# Nanobody mutations against a molybdopterin synthase subunit

The target was the molybdopterin synthase sulfur carrier subunit from Acetobacter.

Target sequence: MSADVTVLYFAALRERMGRSRDILTLSENTRTVGALLMERRKVDPTLDAALSGPGTLRVAVNRQLSDLSAPVQAGDEVAVFPPMTGG

Starting nanobody, numbered sequentially along the chain: EVQLVESGGGLVQPGGSLRLSCAASGFSLSDNILIGWVRRAPGKGEELVAWIFTGSGSTDYADSVKGRFTISADISKNTAYLQMNSLRVEDTAVYYCAKWHLADDDQEEHWGQGTLVTVSS

Modelled complex:
């Protein structure tokens, strides 16, 4: 039953989290990057705070730039960068 | 013995261009490595301005530089580049090249020494 996704935190986000990665379990309601992150944010106030703020959240799936609508599957690597703003 | 050596900084007028280089040693950019450019300006925190997955060529940019800066990698020279066009005074900063850990190795983050970019009349 290994329906896991590795989530990697980069740059200032890694510092805000105090850790470089999490292993997140997929469910029927978390088939996209956005849904996966939103479900974790509900129960992880550190992650919620770290992803809050101005700017567009940027992600990559398996080392390919993507967006929150991208599908995720067991074994995927999702890189998450801090929100990117013009200032 | 991972090393990143930045070069190409200097003084330039607003509207000018510079190209920064980040020469890597101790690892290969062919391994689809995450390389990024971070800048630090006086009185401000660190800002991740551009990054690339060197194998896939996938890139992204901070909104503050999108359309003006271009990150690239030359695998054969084991070097990443940041082309900075239409420079503004607010781009003045020390620019660092950084390597972030691979998917199966979350322990290593390496930074260069930085190269100063000054945009001034």
């Amino acid at each position: 039953m290994s329906a896991d996704v590795t989530v990697l935190y980069f740059a200032a986000l890694r510092e805000r989290m105090g850790r470089s990665r999490d292993i997140l379990t997929l469910s029927e309601n978390t088939r996209t990057v956005g849904a996966l992150l939103m479900e974790r944010r509900k129960v992880d106030p550190t992650l919620d705070a770290a992803l809050s703020g101005p700017g567009t959240l940027r992600v990559a799936v398996n080392r390919q730039l993507s967006d929150l609508s991208a599908p995720v599957q067991a074994g995927d690597e999702v890189a998450v960068f801090p929100p990117m703003t013009g200032g | 013995e991972v090393q990143l050596v930045e070069s190409g900084g200097g003084l330039v007028q607003p509207g000018g261009s510079l190209r920064l280089s980040c020469a890597a040693s101790g690892f290969s950019l062919s391994d689809n490595i995450l390389i990024g450019w971070v800048r630090r300006a006086p009185g401000k925190g660190e800002e991740l301005v551009a990054w690339i997955f060197t194998g896939s060529g996938s890139t992204d940019y901070a909104d503050s530089v999108k359309g003006r800066f271009t990150i690239s990698a030359d695998i054969s020279k084991n070097t990443a580049y940041l082309q900075m066009n239409s420079l503004r005074v607010e781009d003045t900063a020390v620019y660092y090249c950084a390597k972030w850990h691979l998917a199966d190795d979350d322990q290593e983050e390496h930074w260069g020494q930085g190269t100063l970019v000054t945009v001034s009349s």

All structures and binding effects were computed, not measured.

## Candidate 1: W51N

With W51N in CDR2, the nanobody was predicted to bind more weakly. Its Trp51 had rested against target Arg58, Phe81 and Met84, whereas the mutant could not be placed reliably. Small, polar asparagine was probably a poor cover for this largely hydrophobic patch.

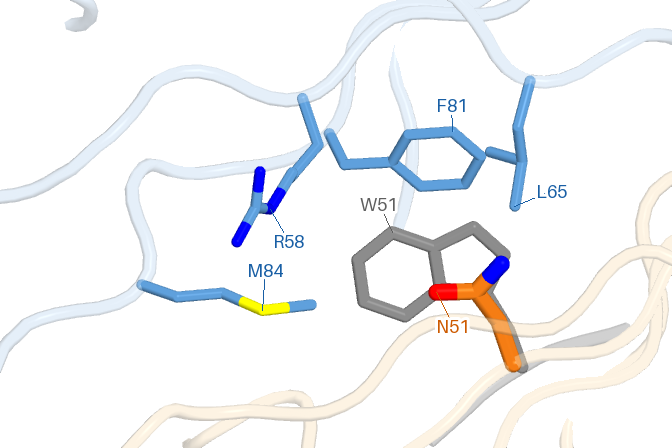
W51N beside target Arg58, Phe81 and Met84, with the old side chain gray, the new one orange and target residues blue. Here and below, any dashes link polar atoms that lie close in one sampled model; some don't hold up in repeat predictions, and the text doesn't count them.

## Candidate 2: H101Q

The CDR3 mutation H101Q left predicted binding about the same. His101 had touched target Arg14, while glutamine found no consistent partner. Gains and losses elsewhere may have balanced out, and the starting design was retained.

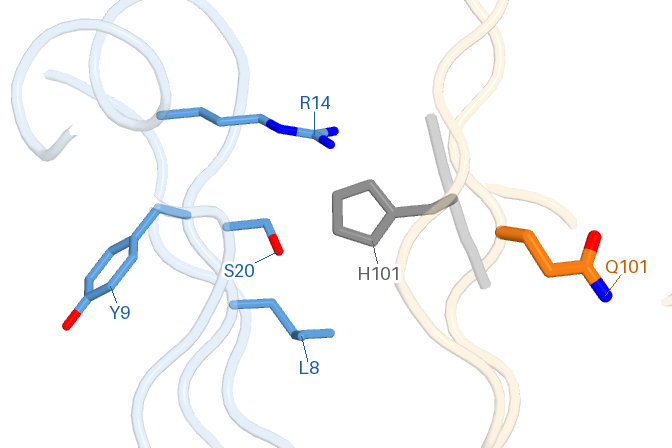
H101Q with target Leu8, Tyr9, Arg14 and Ser20.

## Candidate 3: W51Y+A103D

Predicted binding was essentially unchanged by W51Y+A103D, and neither mutation was kept. Tyr51 still met target Phe81 and Met84 and exchanged Arg58 for Leu65, suggesting that another aromatic ring could serve here. In CDR3, Asp103 traded alanine's contact with target Glu77 for a salt bridge to target Arg63.

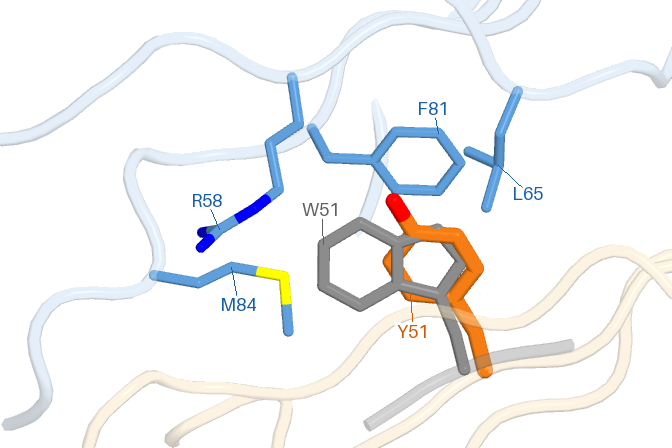
W51Y among target Arg58, Leu65, Phe81 and Met84.

## Candidate 4: W100G

The W100G candidate was predicted to bind more tightly and became the best design so far. In CDR3, Trp100 had leaned on target Phe10 and Ala11, whereas glycine only grazed Phe10. However, binder Leu48 now reached target Phe81, and binder His101 hydrogen-bonded to the backbone of target Ser20. Less bulk and more flexibility may have let these other residues settle against the target.

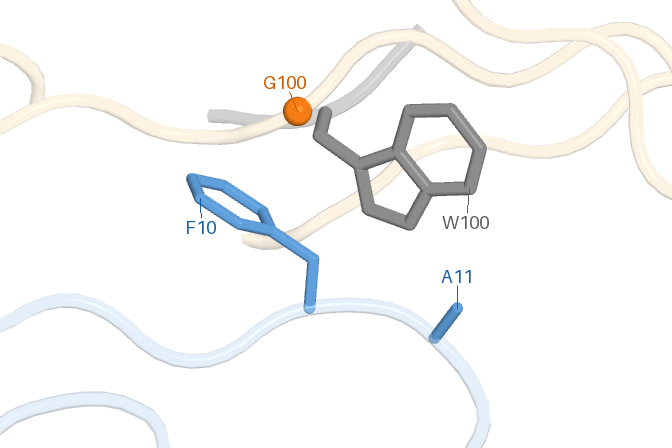
W100G next to target Phe10 and Ala11.

## Candidate 5: F53I+H101P

Adding F53I+H101P gave a nanobody predicted to bind far more weakly, with no dependable bound arrangement. Phe53 in CDR2 had covered target Ala60, Arg63 and Phe81, and binder His101 had contacted target Phe10 and Ser20. Isoleucine lacks a flat ring, and proline restricts the backbone and cannot supply histidine's hydrogen bond. Either could have been responsible, and both were dropped.

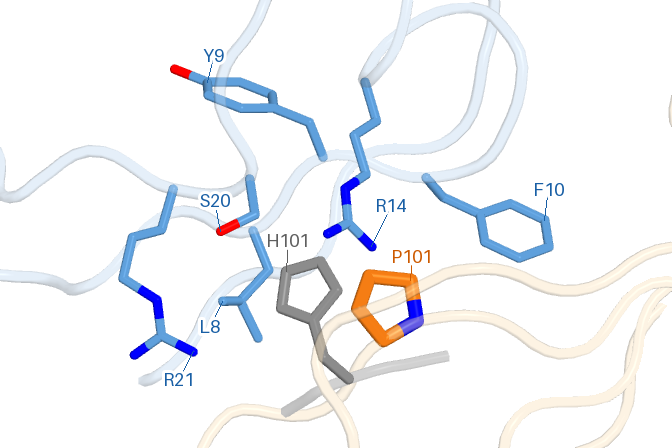
H101P near target Phe10, Arg14, Ser20 and Arg21.

## Candidate 6: F53Y+H101Q

Together, F53Y+H101Q were predicted to tighten binding, and both joined W100G in the best design so far. Tyr53 stayed against target Ala60 and Arg63 but left Phe81, while Gln101 hydrogen-bonded to target Ser20. Binder Leu48 gained contacts with target Phe10 and Pro82, although binder Asn32 and Ser56 lost hydrogen bonds to target Arg63. H101Q had been neutral before, but that was without W100G, so neither mutation could take sole credit.

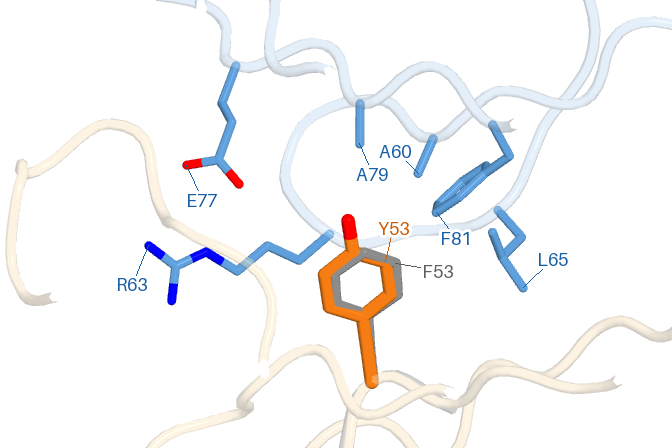
F53Y with target Ala60, Arg63 and Phe81.

## Candidate 7: N32W+G100L

Much weaker binding was predicted for N32W+G100L, which was discarded. Asn32 in CDR1 had lain against target Arg63, and Gly100 had sat at the edge of target Phe10. Larger side chains may have crowded either site, but no trustworthy complex emerged to show which.

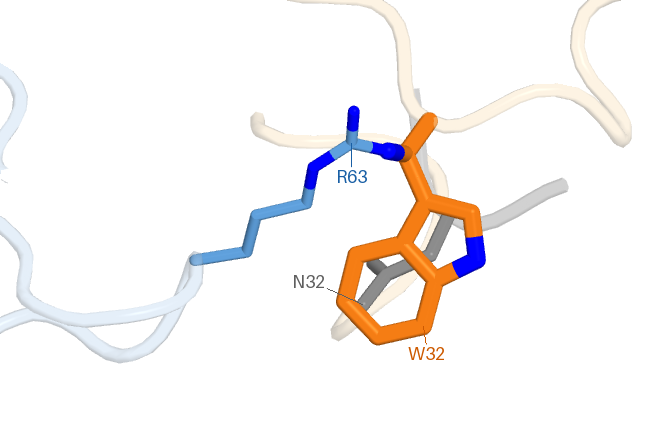
N32W beside target Arg63.

## Candidate 8: N32F+D105Q

The N32F+D105Q candidate was predicted to bind far more weakly and was set aside, its position on the target uncertain. It put a bulky ring where binder Asn32 had met target Arg63, and removed a CDR3 negative charge lying close to target Arg21. Both changes could have made the binder a poorer partner for these arginines.

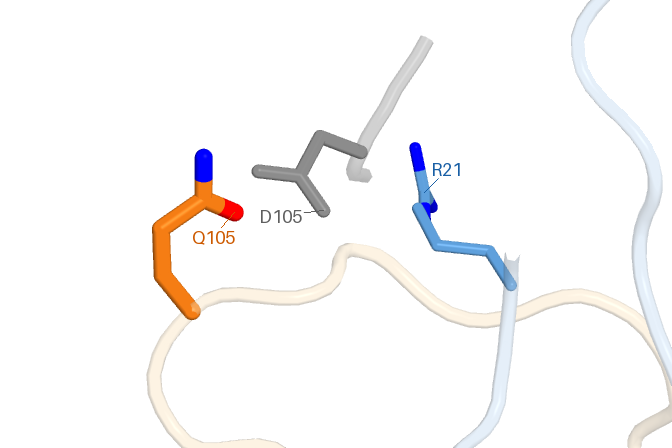
D105Q near target Arg21, with the variant overlaid on the earlier design's pose.

## Candidate 9: D31S+L34Y

In CDR1, D31S+L34Y sharply weakened predicted binding and was not kept. Asp31 had only brushed target Arg63, but Leu34 had nestled against target Phe10 and Phe81. A larger, more polar tyrosine might not fit there, though the paired changes and the lack of a reliable complex left the cause open.

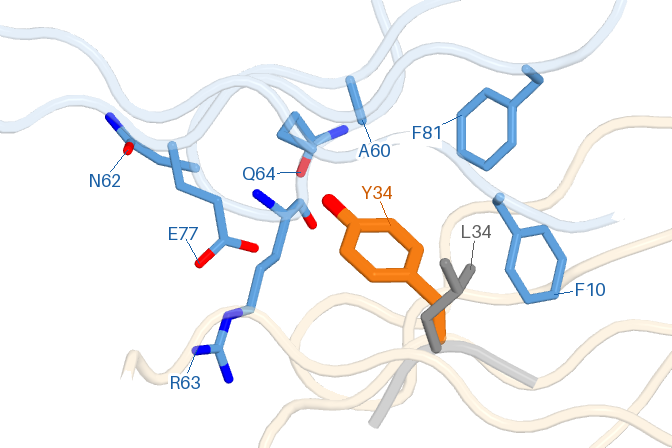
L34Y superimposed on the earlier design's pose, with target Phe10, Ala60 and Phe81.

## Candidate 10: Y53I

With Y53I alone, the nanobody was predicted to bind much more weakly, so Tyr53 stayed. Its ring had lain against target Ala60 and Arg63, and the mutant had no convincing placement. An aromatic face can stack against arginine, which branched isoleucine probably could not mimic.

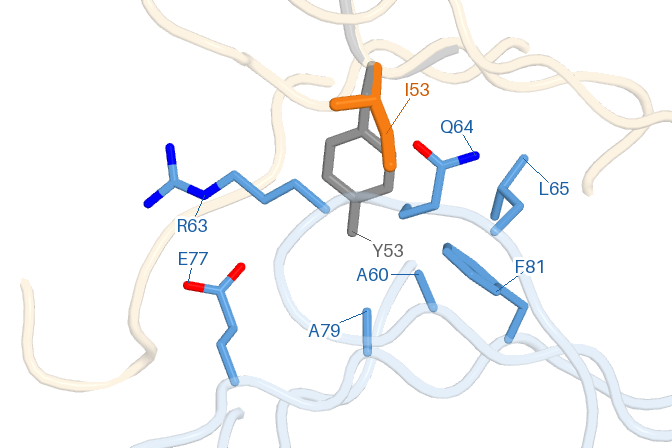
Y53I placed on the earlier design's pose, near target Ala60, Arg63 and Phe81.

## Candidate 11: G100P

G100P caused a large drop in predicted binding and was rejected. Binder Gly100 had scarcely contacted target Phe10, so lost packing hardly explained why no clear binding mode remained. Proline's rigid backbone may have prevented CDR3 from taking the shape it needed.

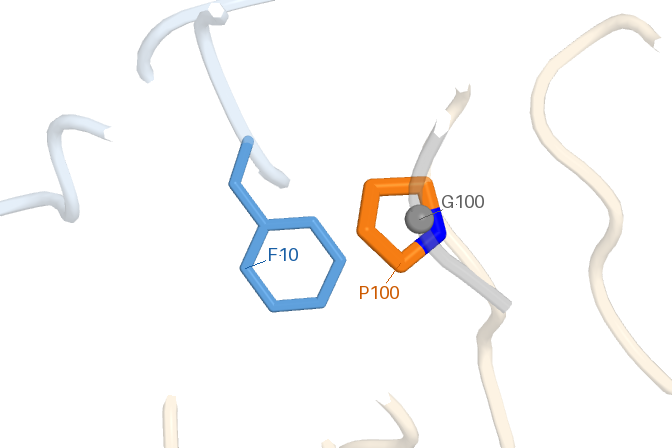
G100P beside target Phe10.

## Candidate 12: L102S

The L102S candidate was predicted to bind far more tightly and became the best design so far. Serine kept this CDR3 position's backbone hydrogen bond to target Arg21 but gave up leucine's packing against target Arg63. Binder Asn32 and Ser56 regained their hydrogen bonds to that same Arg63, and framework Arg40 formed a salt bridge with target Glu15. A small polar residue plausibly left room for better polar contacts around the arginine.

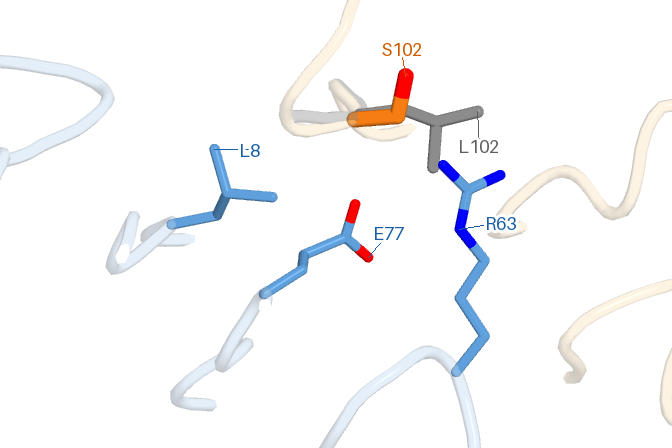
L102S with target Leu8, Arg63 and Glu77.

## Candidate 13: D105W

Predicted binding fell steeply with D105W, and aspartate was retained. Binder Asp105 had made a backbone hydrogen bond to target Arg21, whereas tryptophan held no lasting contact. The small acidic residue may have supported the local loop shape beside the positive arginine.

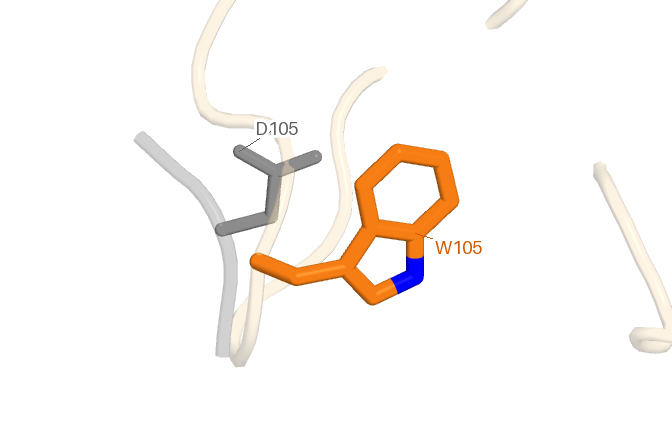
D105W, with no target residue near enough to draw.

## Candidate 14: E109N

Carrying E109N in CDR3, the nanobody was predicted to bind far more weakly, and the mutation was dropped. Glu109 had formed a salt bridge with target Arg14, hydrogen-bonded to the backbone of target Ala11 and touched target Phe10. Asparagine merely rested against Arg14, apparently lacking both the charge and the reach.

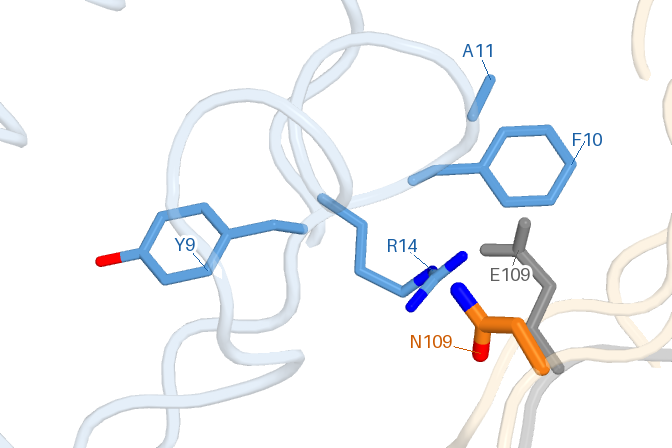
E109N among target Tyr9, Phe10, Ala11 and Arg14.

## Candidate 15: A103L+E109D

The pair A103L+E109D was predicted to weaken binding greatly and was not adopted. Asp109 preserved the salt bridge to target Arg14 but lost target Phe10 and Ala11, suggesting that glutamate's length mattered too. Leu103 still touched target Thr6 and Glu77 but lost the backbone hydrogen bond to target Arg21, so either mutation could have contributed.

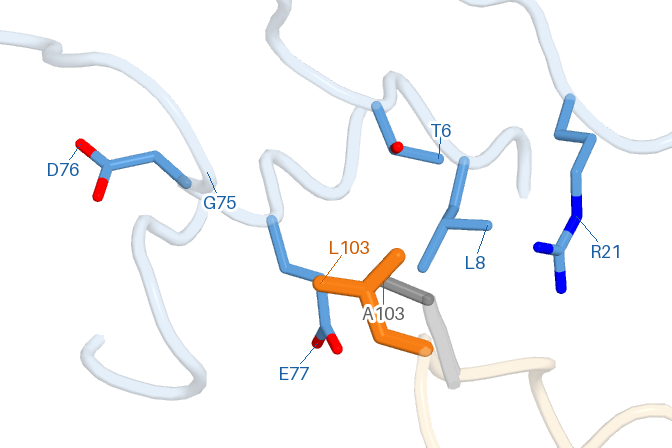
A103L near target Thr6, Arg21 and Glu77.

## Candidate 16: Y53E

Y53E yielded a candidate predicted to bind much more weakly, with no well-defined complex, and it went no further. Glutamate could in principle pair with target Arg63, but charge seemed no substitute for the binder's ring lying across target Ala60 and Arg63.

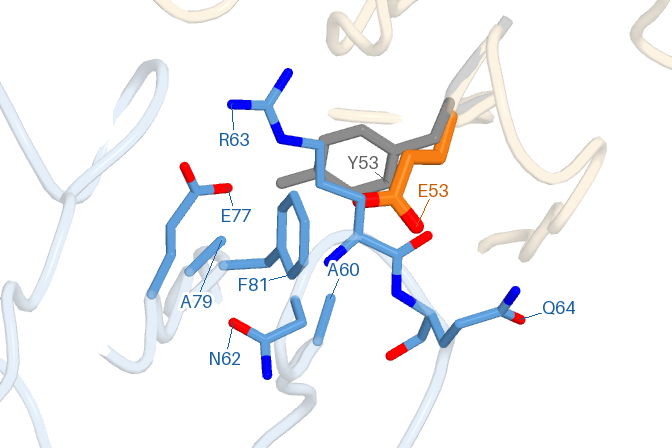
Y53E overlaid on the earlier design's pose, with target Ala60, Arg63 and Glu77.

## Candidate 17: W51L+Y53A

With W51L+Y53A, predicted binding was far weaker, so both rings stayed. Leu51 kept target Leu65 and Phe81 but no longer reached Met84, while Ala53 touched target Leu65 instead of Ala60 and Arg63. Binder Ser56 also lost its hydrogen bond to target Arg63. The smaller side chains probably covered too little surface, although their effects could not be separated.

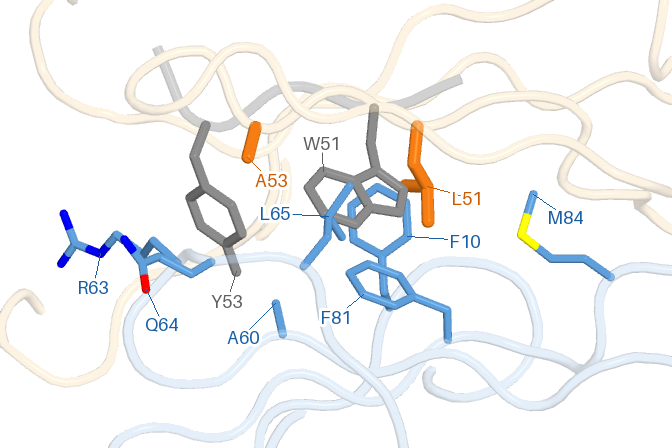
W51L+Y53A with target Ala60, Arg63, Leu65, Phe81 and Met84.

## Candidate 18: D31Y

The D31Y nanobody was predicted to bind far more weakly and was discarded. In the best design so far, Asp31 made a backbone hydrogen bond to target Arg63, which tyrosine only skimmed. Links to target Glu15, Arg21 and Met84 were also lost elsewhere, hinting at a wider shift of the interface.

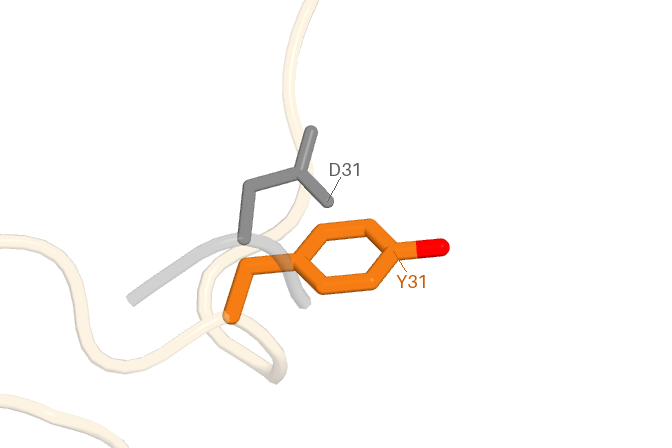
D31Y, with no target residue within drawing range.

## Candidate 19: W51Y+S58R

In CDR2, W51Y+S58R greatly weakened predicted binding and was not kept. Trp51 had covered target Leu65, Phe81 and Met84, while Ser58 had touched target Gln64 and hydrogen-bonded to the backbone of target Leu65. The mutant could not be positioned with confidence. Tyr51 had been tolerated in another background, which cast suspicion on the long arginine without proving it responsible.

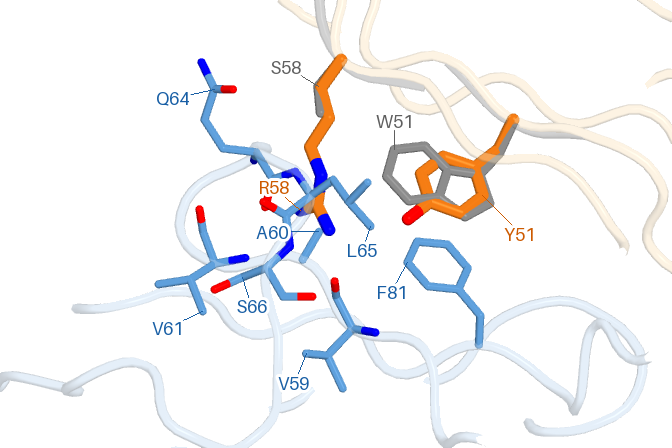
W51Y+S58R superimposed on the earlier design's pose, near target Gln64, Leu65 and Phe81.

## W100G+F53Y+H101Q+L102S and what the target favored

Candidate 12 was the best overall, and was predicted to bind far more tightly than the starting nanobody.

Final sequence: EVQLVESGGGLVQPGGSLRLSCAASGFSLSDNILIGWVRRAPGKGEELVAWIYTGSGSTDYADSVKGRFTISADISKNTAYLQMNSLRVEDTAVYYCAKGQSADDDQEEHWGQGTLVTVSS

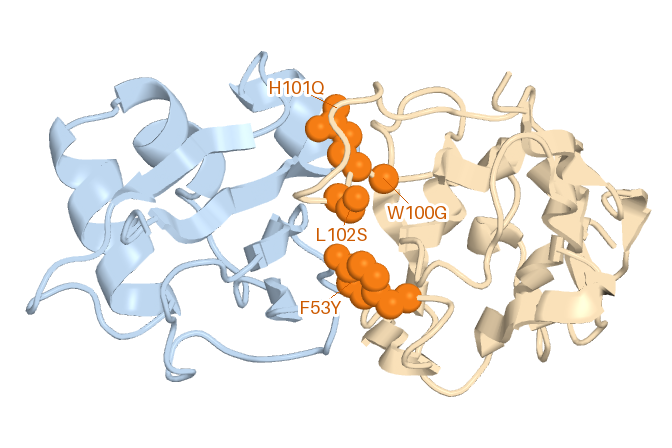
The whole final complex, with the target pale blue, the binder pale orange and side chains that differ from the start as orange spheres.

The predictions favored hydrophobic cover for target Phe10, Phe81 and Met84, supplied by binder Leu34, Leu48 and an aromatic residue at 51. They also favored a ring at binder position 53 against target Ala60 and Arg63, with small polar residues at 31, 32, 56 and 58 around it. In CDR3, the preferred combination was flexible Gly100, polar Gln101, small Ser102 and Ala103, and Asp105 near target Arg21, with Glu109 offering both reach and charge toward target Arg14.

The predictions argued against non-aromatic residues at binder positions 51 and 53, proline at 100, bulk at 31, 100, 102 or 105, and a shorter side chain at 109. Larger residues at 32, 34 and 58, leucine at 103 and proline at 101 also looked unfavorable, though each was tested only alongside another mutation.